Single mutations in a nanobody directed at Endonuclease III

This site on the DNA repair enzyme Endonuclease III posed a problem of mixed chemistry: across its helices and loops, a binder had to accommodate acidic, basic and nonpolar side chains lying close together. All structures and binding effects described here were model predictions, and experiments might show otherwise.

Target sequence: MFADELISCLREMYPGGYSHTCRDPFYMLVSTVLSQRTRDEVTIPATKRLFAVYDTPRKMAEADAEDIQALIRDVGFYRVKARRIVEISRIILQDYGGVVPNSMEELLRLPGVGRKTANCVLGYAYEQDVIAVDTHVHRISNRLGLVKTSGPDETEKELEKVVPKDAWKDVNGLMVLFGQSICRPTSPRCEECRLKAICPRIL

Starting nanobody (VHH) sequence: QLQLVESGGGLVQAGGSLRLSCTASGSVPPDGWFRQGPGKEREFVANIDEEYGSIYYVDSVKGRFTISRDNAKNTLYLQMNSLKSEDTAVYYCAAFTDEGPTLTYHWGKGTRVTVSS

Co-folded model of the target and the binder:
């Protein structure tokens, strides 16, 4: 299967996988919210600073949003994100007994949590069989002809049809690494790409 | 086992300087300074990310404090200049691990800084 060959090749290119994940569901949820439209080199240190002070839903829910802002001021949209993570934490504390929900339906009820964020929590923290689709996954999947879609939600559904289920957990991390190094949004390095022999270059 | 040992604290007059050091005994490098003033909660001071080298300061110390690292010695530094009485605190070095099921924070025992007016 074409998808099997693609995933195999990406695993060989990035044998260590994507290393910037934590298995704590609350850490994963907050870090993914903070990462929206912000680079990893900013988001990852900021999340560590934040969790040095507020490492539980209770602590975060009880925090003053301005104190959170002071810890994440370098993060894009930090004022909105600070209010959002306090609100999310209050909901988790009040409605879910302080435990991050482990279903798509419940996660989507959290303010500012879309399917990508929910799938990151379900896949990385709860080890469920899901595909988290960000801009890298969406772009690369279409460029490779794996899918023909107009948005990430459609890409998620179409990828589930063509990717073997035992590889779903690897799709996001591998395609993020591939999209940062080779199949970039602008000026993709197609001449250096190990997939160029089988890639239709649907740019 | 990770152990963090801070040093360099002491008594200093306002406007003076001190240099704090933190040496880690394990493989996880220290990357942050925190402090706890009299009757206050522990607060963030500065960090330098181990992987990306990104540096961040709390607003109250920006321009006065400088964080740095010597990777060969596994040592984190905090150069504190233009010290103020509100900088009086026990200063803690921190190291973070985010591998596994929970986030783990490692703290030193702290070094006391007293700024006299």

Residues were numbered sequentially along each chain, without an antibody numbering scheme. Each design added one mutation to the current lead, initially the starting nanobody, and was compared with it.

Design 1. When D98I was applied, binding was predicted to strengthen greatly. Binder Ile98 lay against target Cys22, as the aspartate had. Elsewhere, binder Tyr56 gained a hydrogen bond to the backbone of target Arg73, and binder Leu103 lost contact with target Phe51. A nonpolar side chain probably suited the cysteine's surroundings better than a partly buried charge. This design became the current lead.

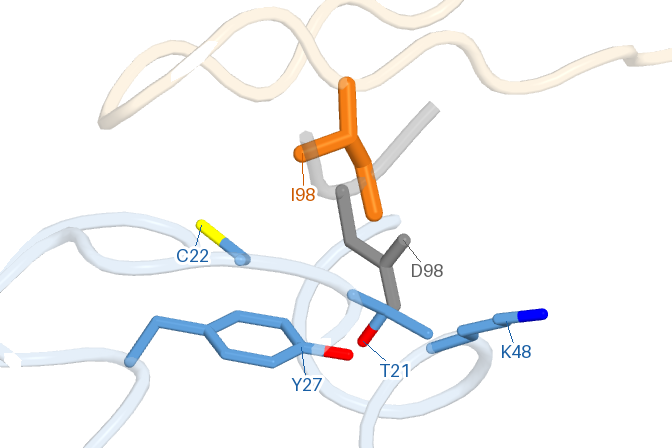
D98I near target Thr21, Cys22, Tyr27 and Lys48, with the old side chain gray, the new one orange and target residues blue. The close-ups each come from a single predicted structure, whose polar contacts are dashed; only those that persist from model to model count as bonds in the text.

Design 2. With Y52T, the nanobody was expected to bind less avidly. Binder Tyr52 had covered target Glu41, Ile44 and Pro45, whereas threonine reached only Glu41. The short side chain apparently could not replace the ring's broad contact with the helix, and tyrosine was kept.

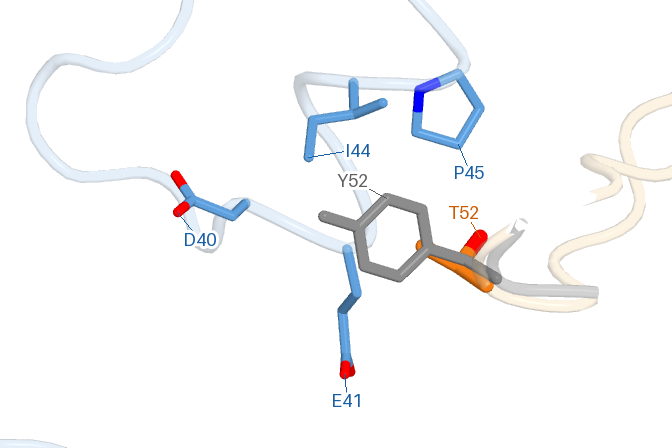
Y52T beside target Asp40, Glu41, Ile44 and Pro45.

Design 3. D49L against the current lead gave a tie in predicted binding. Leucine preserved the packing against target Pro45 but gave up the salt bridge to target Lys48. Binder Ser54 also exchanged its hydrogen bond to target Glu41 for contact with Pro45. Nonpolar packing may have offset the polar losses, and the mutation was not adopted.

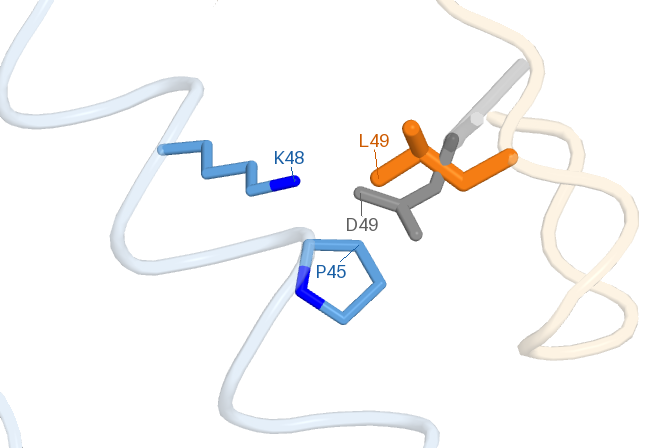
D49L beside target Pro45 and Lys48.

Design 4. For Y56W, computed binding was worse than that of the current lead. Tryptophan still met target Arg49, Arg73 and Asp74, but lost Leu71 and the tyrosine's hydrogen bonds to the Ala70 and Arg73 backbone. Binder Ser54 lost its bond to target Glu41 as well. The larger ring probably fitted poorly, and tyrosine stayed.

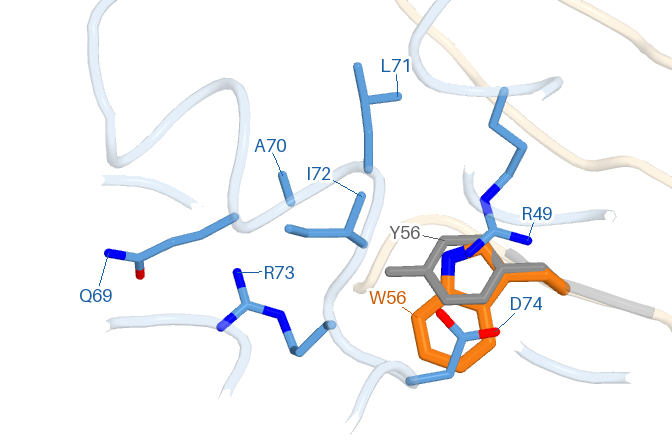
Y56W with target Arg49 and the stretch from Gln69 to Asp74.

Design 5. Once E51Y was introduced, modelled binding strengthened. Binder Glu51 had no stable partner in the current lead, while tyrosine rested against target His20. The gain may have come from that contact or from removing an unpaired negative charge at the interface. This design became the current lead, carrying D98I+E51Y.

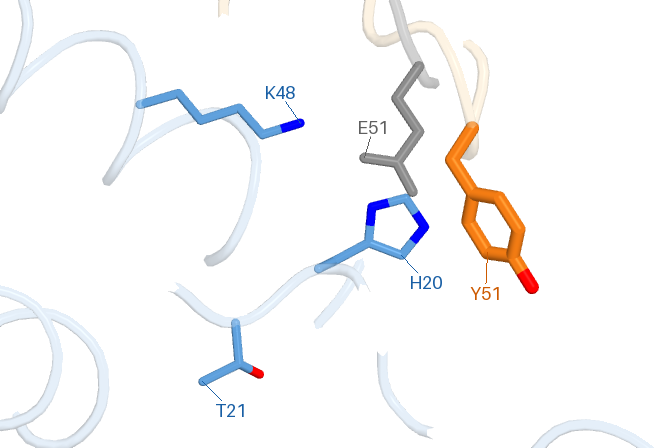
E51Y near target His20, Thr21 and Lys48.

Design 6. With S54R, the nanobody was expected to bind much as before. The serine's hydrogen bond to the backbone of target Glu41 gave way to packing against target Val42 and a salt bridge with target Asp74. The exchange appeared roughly even, perhaps because ordering a flexible arginine carries a cost. Serine was retained.

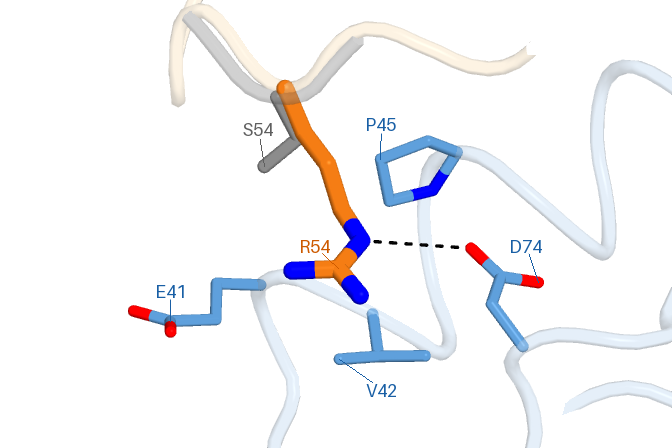
S54R among target Glu41, Val42, Pro45 and Asp74.

Design 7. Between Y105R and the current lead, the predicted advantage went to the lead. Binder Tyr105 had lain against target Phe51 and Ala52 and hydrogen-bonded to the Lys48 backbone. Arginine instead bonded to the backbone of target Ala52 and paired with Asp55, while binder Gly100 lost its backbone bond to target Arg23. The new salt bridge seemingly did not repay the lost aromatic packing.

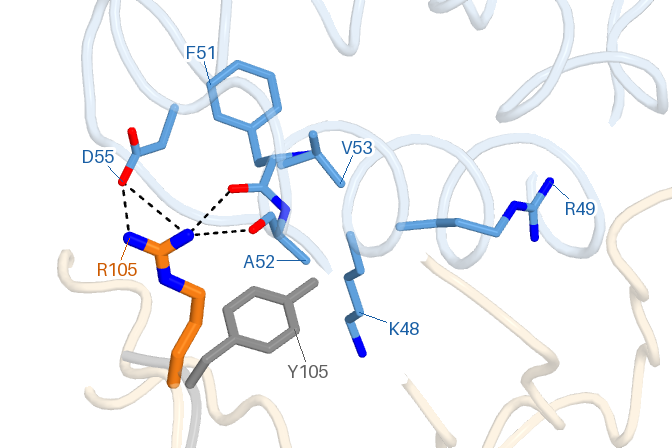
Y105R near target Lys48, Phe51, Ala52 and Asp55.

Design 8. For F96L, computed binding was about equivalent to that of the current lead. Either side chain leaned on target Lys48, suggesting that an aliphatic group could serve in place of the ring. Contacts of binder Ile98 with target Thr21 and binder Tyr105 with target Phe51 lapsed without evident cost. Phenylalanine was kept.

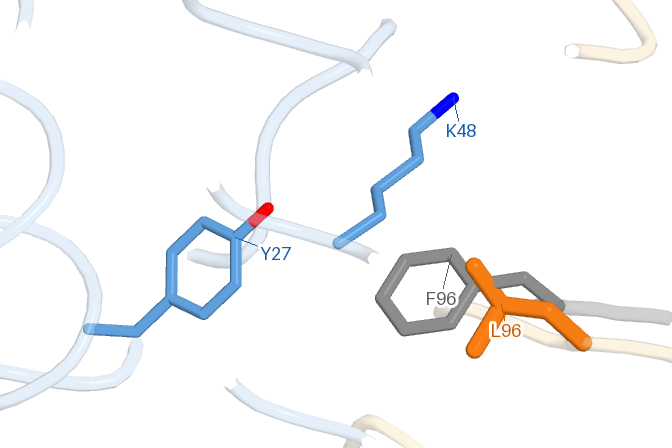
F96L beside target Tyr27 and Lys48.

Design 9. When Y56N was applied, binding was predicted to weaken sharply. Asparagine touched only target Arg49, giving up the packing against Leu71, Arg73 and Asp74 and both hydrogen bonds to the target backbone. Loss of the ring's surface probably outweighed a new contact between binder Trp107 and target Ala52. The current lead stood.

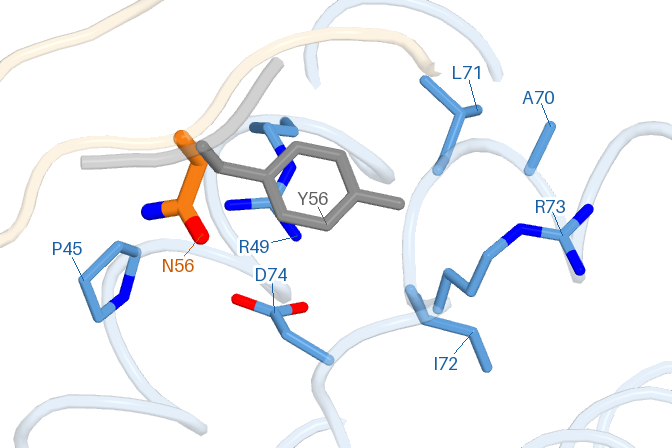
Y56N with target Pro45, Arg49 and the stretch from Ala70 to Asp74.

Design 10. With D49V, the nanobody was expected to bind far less avidly. Aspartate had contacted target Pro45 and paired with Lys48, but the variant could not be placed reliably on the target, so its contacts offered no explanation. Since leucine had been tolerated, valine's branching next to the backbone was a likelier cause than loss of charge alone. Aspartate stayed.

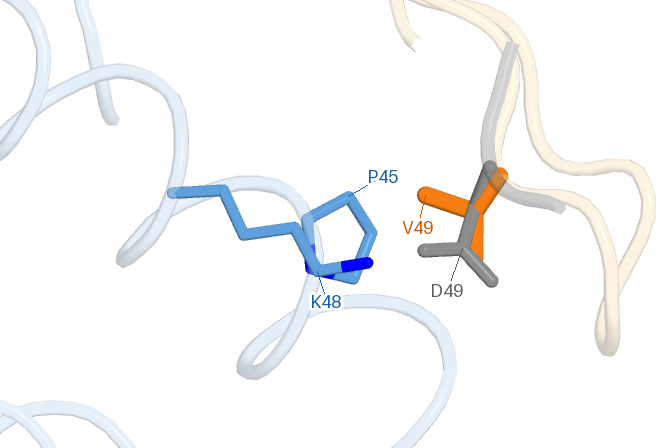
D49V beside target Pro45 and Lys48.

Design 11. Y51H against the current lead came out level in predicted binding. Histidine made no persistent contact in place of the tyrosine's with target His20, and binder Ile98 parted from target Thr21. This suggested that the earlier gain at this position owed more to removing glutamate than to touching His20. Tyrosine was carried forward.

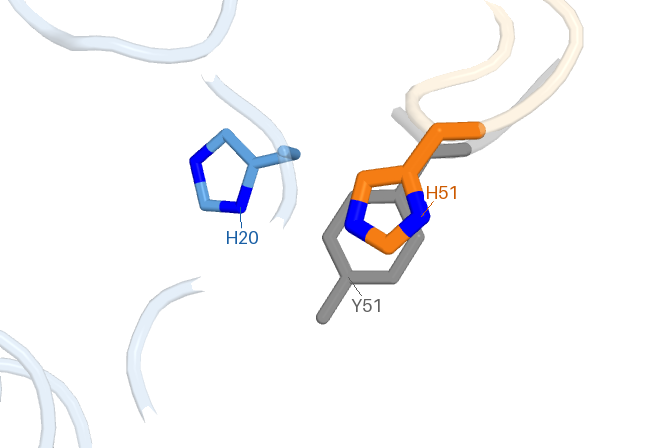
Y51H beside target His20.

Design 12. For Y52N, computed binding was far worse than that of the current lead. Packing against target Asp40, Glu41 and Ile44 was replaced by a hydrogen bond to the Glu41 backbone. Binder Tyr51, Ser54 and Ile98 also lost contacts, although binder Pro101 engaged target Arg23 and Asp24. The tyrosine, which was kept, may have helped seat the surrounding interface.

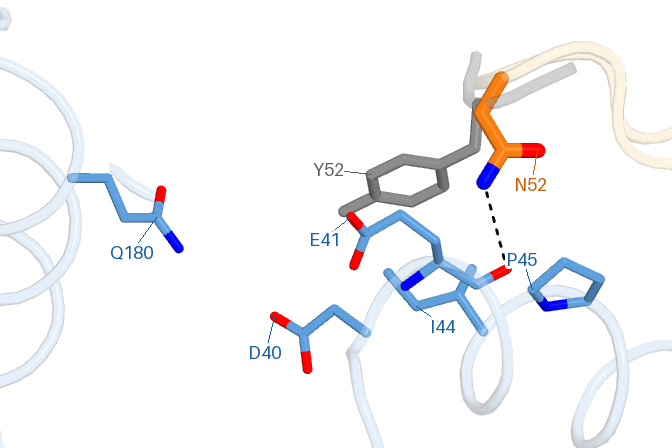
Y52N among target Asp40, Glu41, Ile44, Pro45 and Gln180.

Design 13. Once S54H was introduced, modelled binding persisted essentially unchanged. Histidine traded the bond to the target Glu41 backbone for one to Asp74 and packed against Val42 and Pro45. Binder Asp49 lost its salt bridge to target Lys48, and binder Tyr52 lost target Ile44. Gains and losses apparently cancelled, and serine remained.

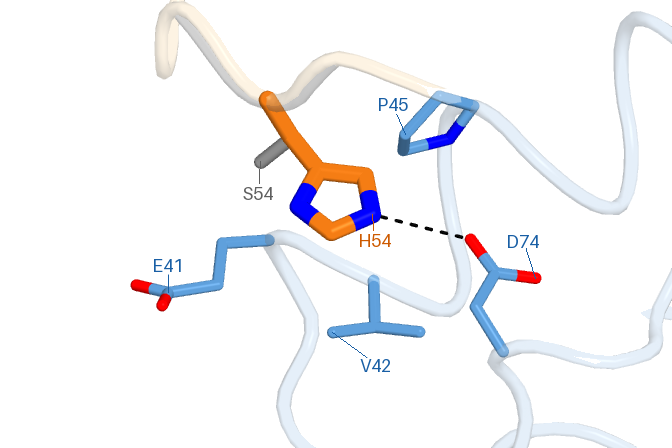
S54H among target Glu41, Val42, Pro45 and Asp74.

Design 14. With Y52D, the nanobody was expected to bind much less avidly. No dependable bound arrangement emerged from which to read contacts. Plausibly, the mutation both removed the ring from target Ile44 and brought a repelling negative charge near target Asp40 and Glu41. It was not adopted.

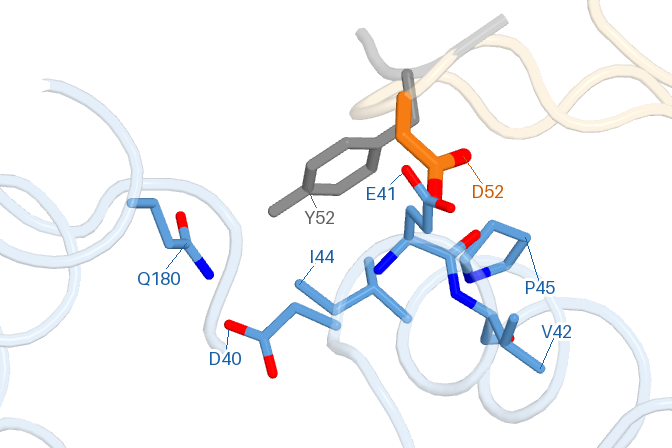
Y52D laid onto the earlier design's pose, near target Asp40, Glu41, Ile44 and Pro45.

Design 15. Between G100E and the current lead, predicted binding favored the lead. Glutamate packed against target Arg23 and formed a salt bridge with it, but the glycine's main-chain hydrogen bond to that residue disappeared. Elsewhere, binder Asn47 and Phe96 gained contacts with target Pro45 and Tyr27, respectively, and binder Ile98 lost target Thr21. Glycine may have allowed a backbone approach worth more than the charge pair.

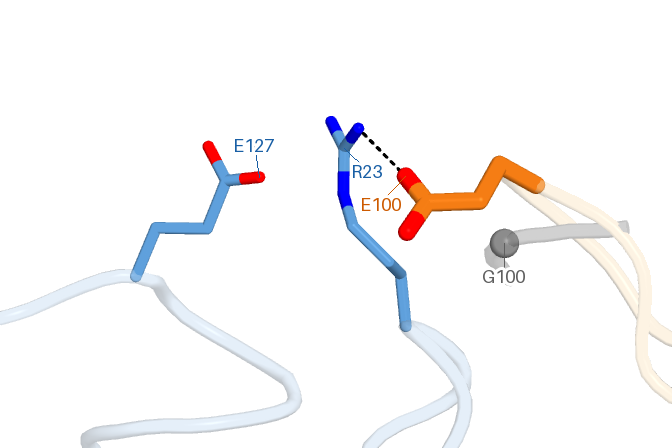
G100E near target Arg23 and Glu127.

Design 16. For Y56F, computed binding roughly matched that of the current lead. Phenylalanine kept the packing against target Arg49, Leu71, Arg73 and Asp74 without the hydroxyl's hydrogen bonds, while binder Asn47 lost contact with target Arg49. Taken with the tryptophan and asparagine designs, this implied that the fit of the six-membered ring mattered most. Tyrosine was retained.

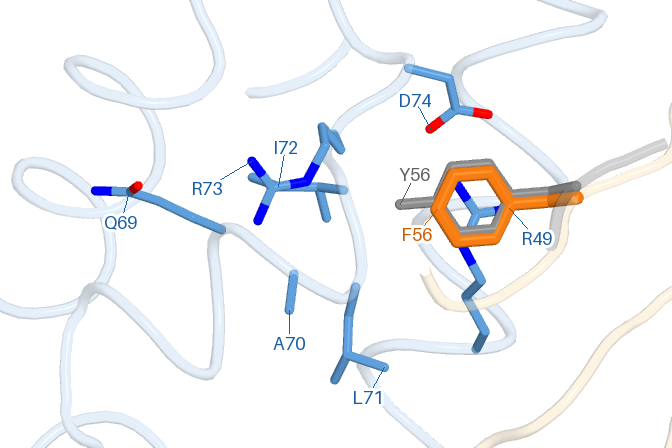
Y56F with target Arg49 and the stretch from Gln69 to Asp74.

Design 17. When Y52H was applied, binding was predicted to weaken greatly. Histidine stayed against target Glu41 but no longer reached Asp40 or Ile44. A smaller, more polar ring seemed unable to span this patch, and the current lead was unchanged.

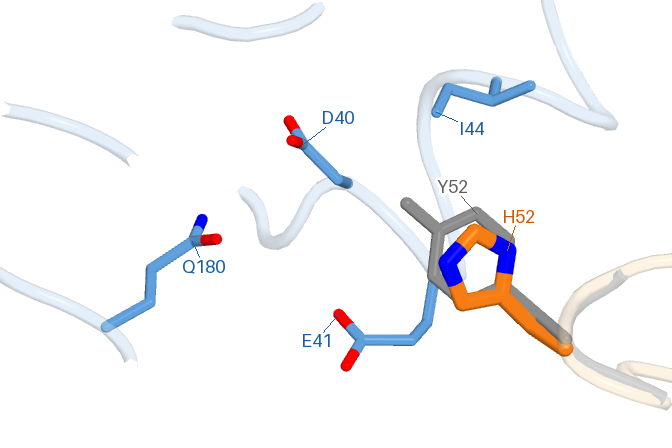
Y52H near target Asp40, Glu41, Ile44 and Gln180.

Design 18. With P101G, the nanobody was expected to bind more avidly. Proline had only grazed target Cys22, Arg23 and Asp24, whereas glycine took over the main-chain pairing with Arg23 from binder Gly100. Binder Ile98 lost its contacts with target Thr21 and Cys22. Glycine's flexibility and backbone NH, both lacking in proline, probably let the loop settle more favorably. This design became the current lead.

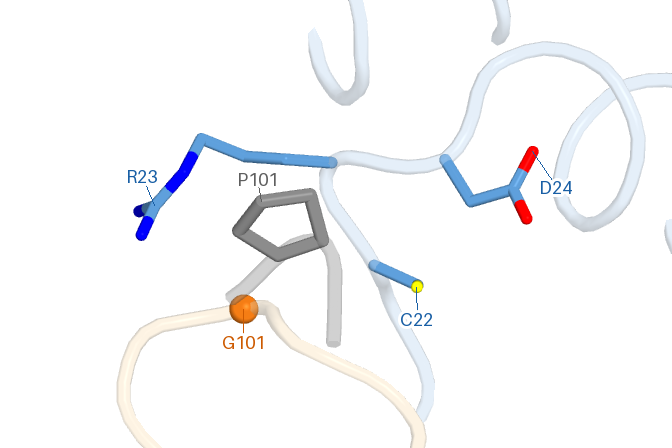
P101G beside target Cys22, Arg23 and Asp24.

The best design overall carried D98I+E51Y+P101G. Its interface was modelled with confidence, and its predicted binding was far better than that of the starting nanobody.

Final sequence: QLQLVESGGGLVQAGGSLRLSCTASGSVPPDGWFRQGPGKEREFVANIDEYYGSIYYVDSVKGRFTISRDNAKNTLYLQMNSLKSEDTAVYYCAAFTIEGGTLTYHWGKGTRVTVSS

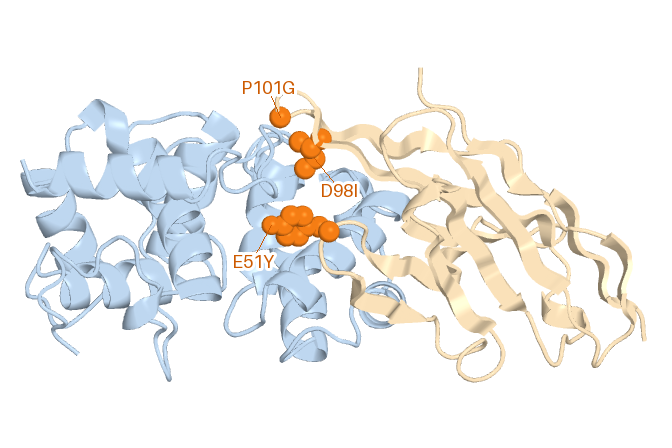
The final complex, with the target pale blue, the binder pale orange and side chains that differ from the start as orange spheres.

Overall, the predictions favored an interface carried by aromatic binder residues: tyrosine at 52 against target Asp40, Glu41 and Ile44, tyrosine or phenylalanine at 56 against target Arg49, Leu71, Arg73 and Asp74, and tyrosine at 105 against target Phe51 and Ala52. Near the target loop from His20 to Asp24, they preferred tyrosine or histidine at binder position 51, isoleucine over aspartate at 98, and glycines at 100 and 101, whose backbones bonded to target Arg23. The binder tolerated arginine or histidine at 54 and leucine at 49 or 96.

The predictions disfavored smaller polar residues at binder position 52, tryptophan or asparagine at 56, valine at 49, arginine at 105, and acidic residues at 51, 98 and 100. Despite the site's many charges, no mutation that added a salt bridge improved predicted binding, so well-fitted rings and an adaptable loop backbone appeared to be the better priorities.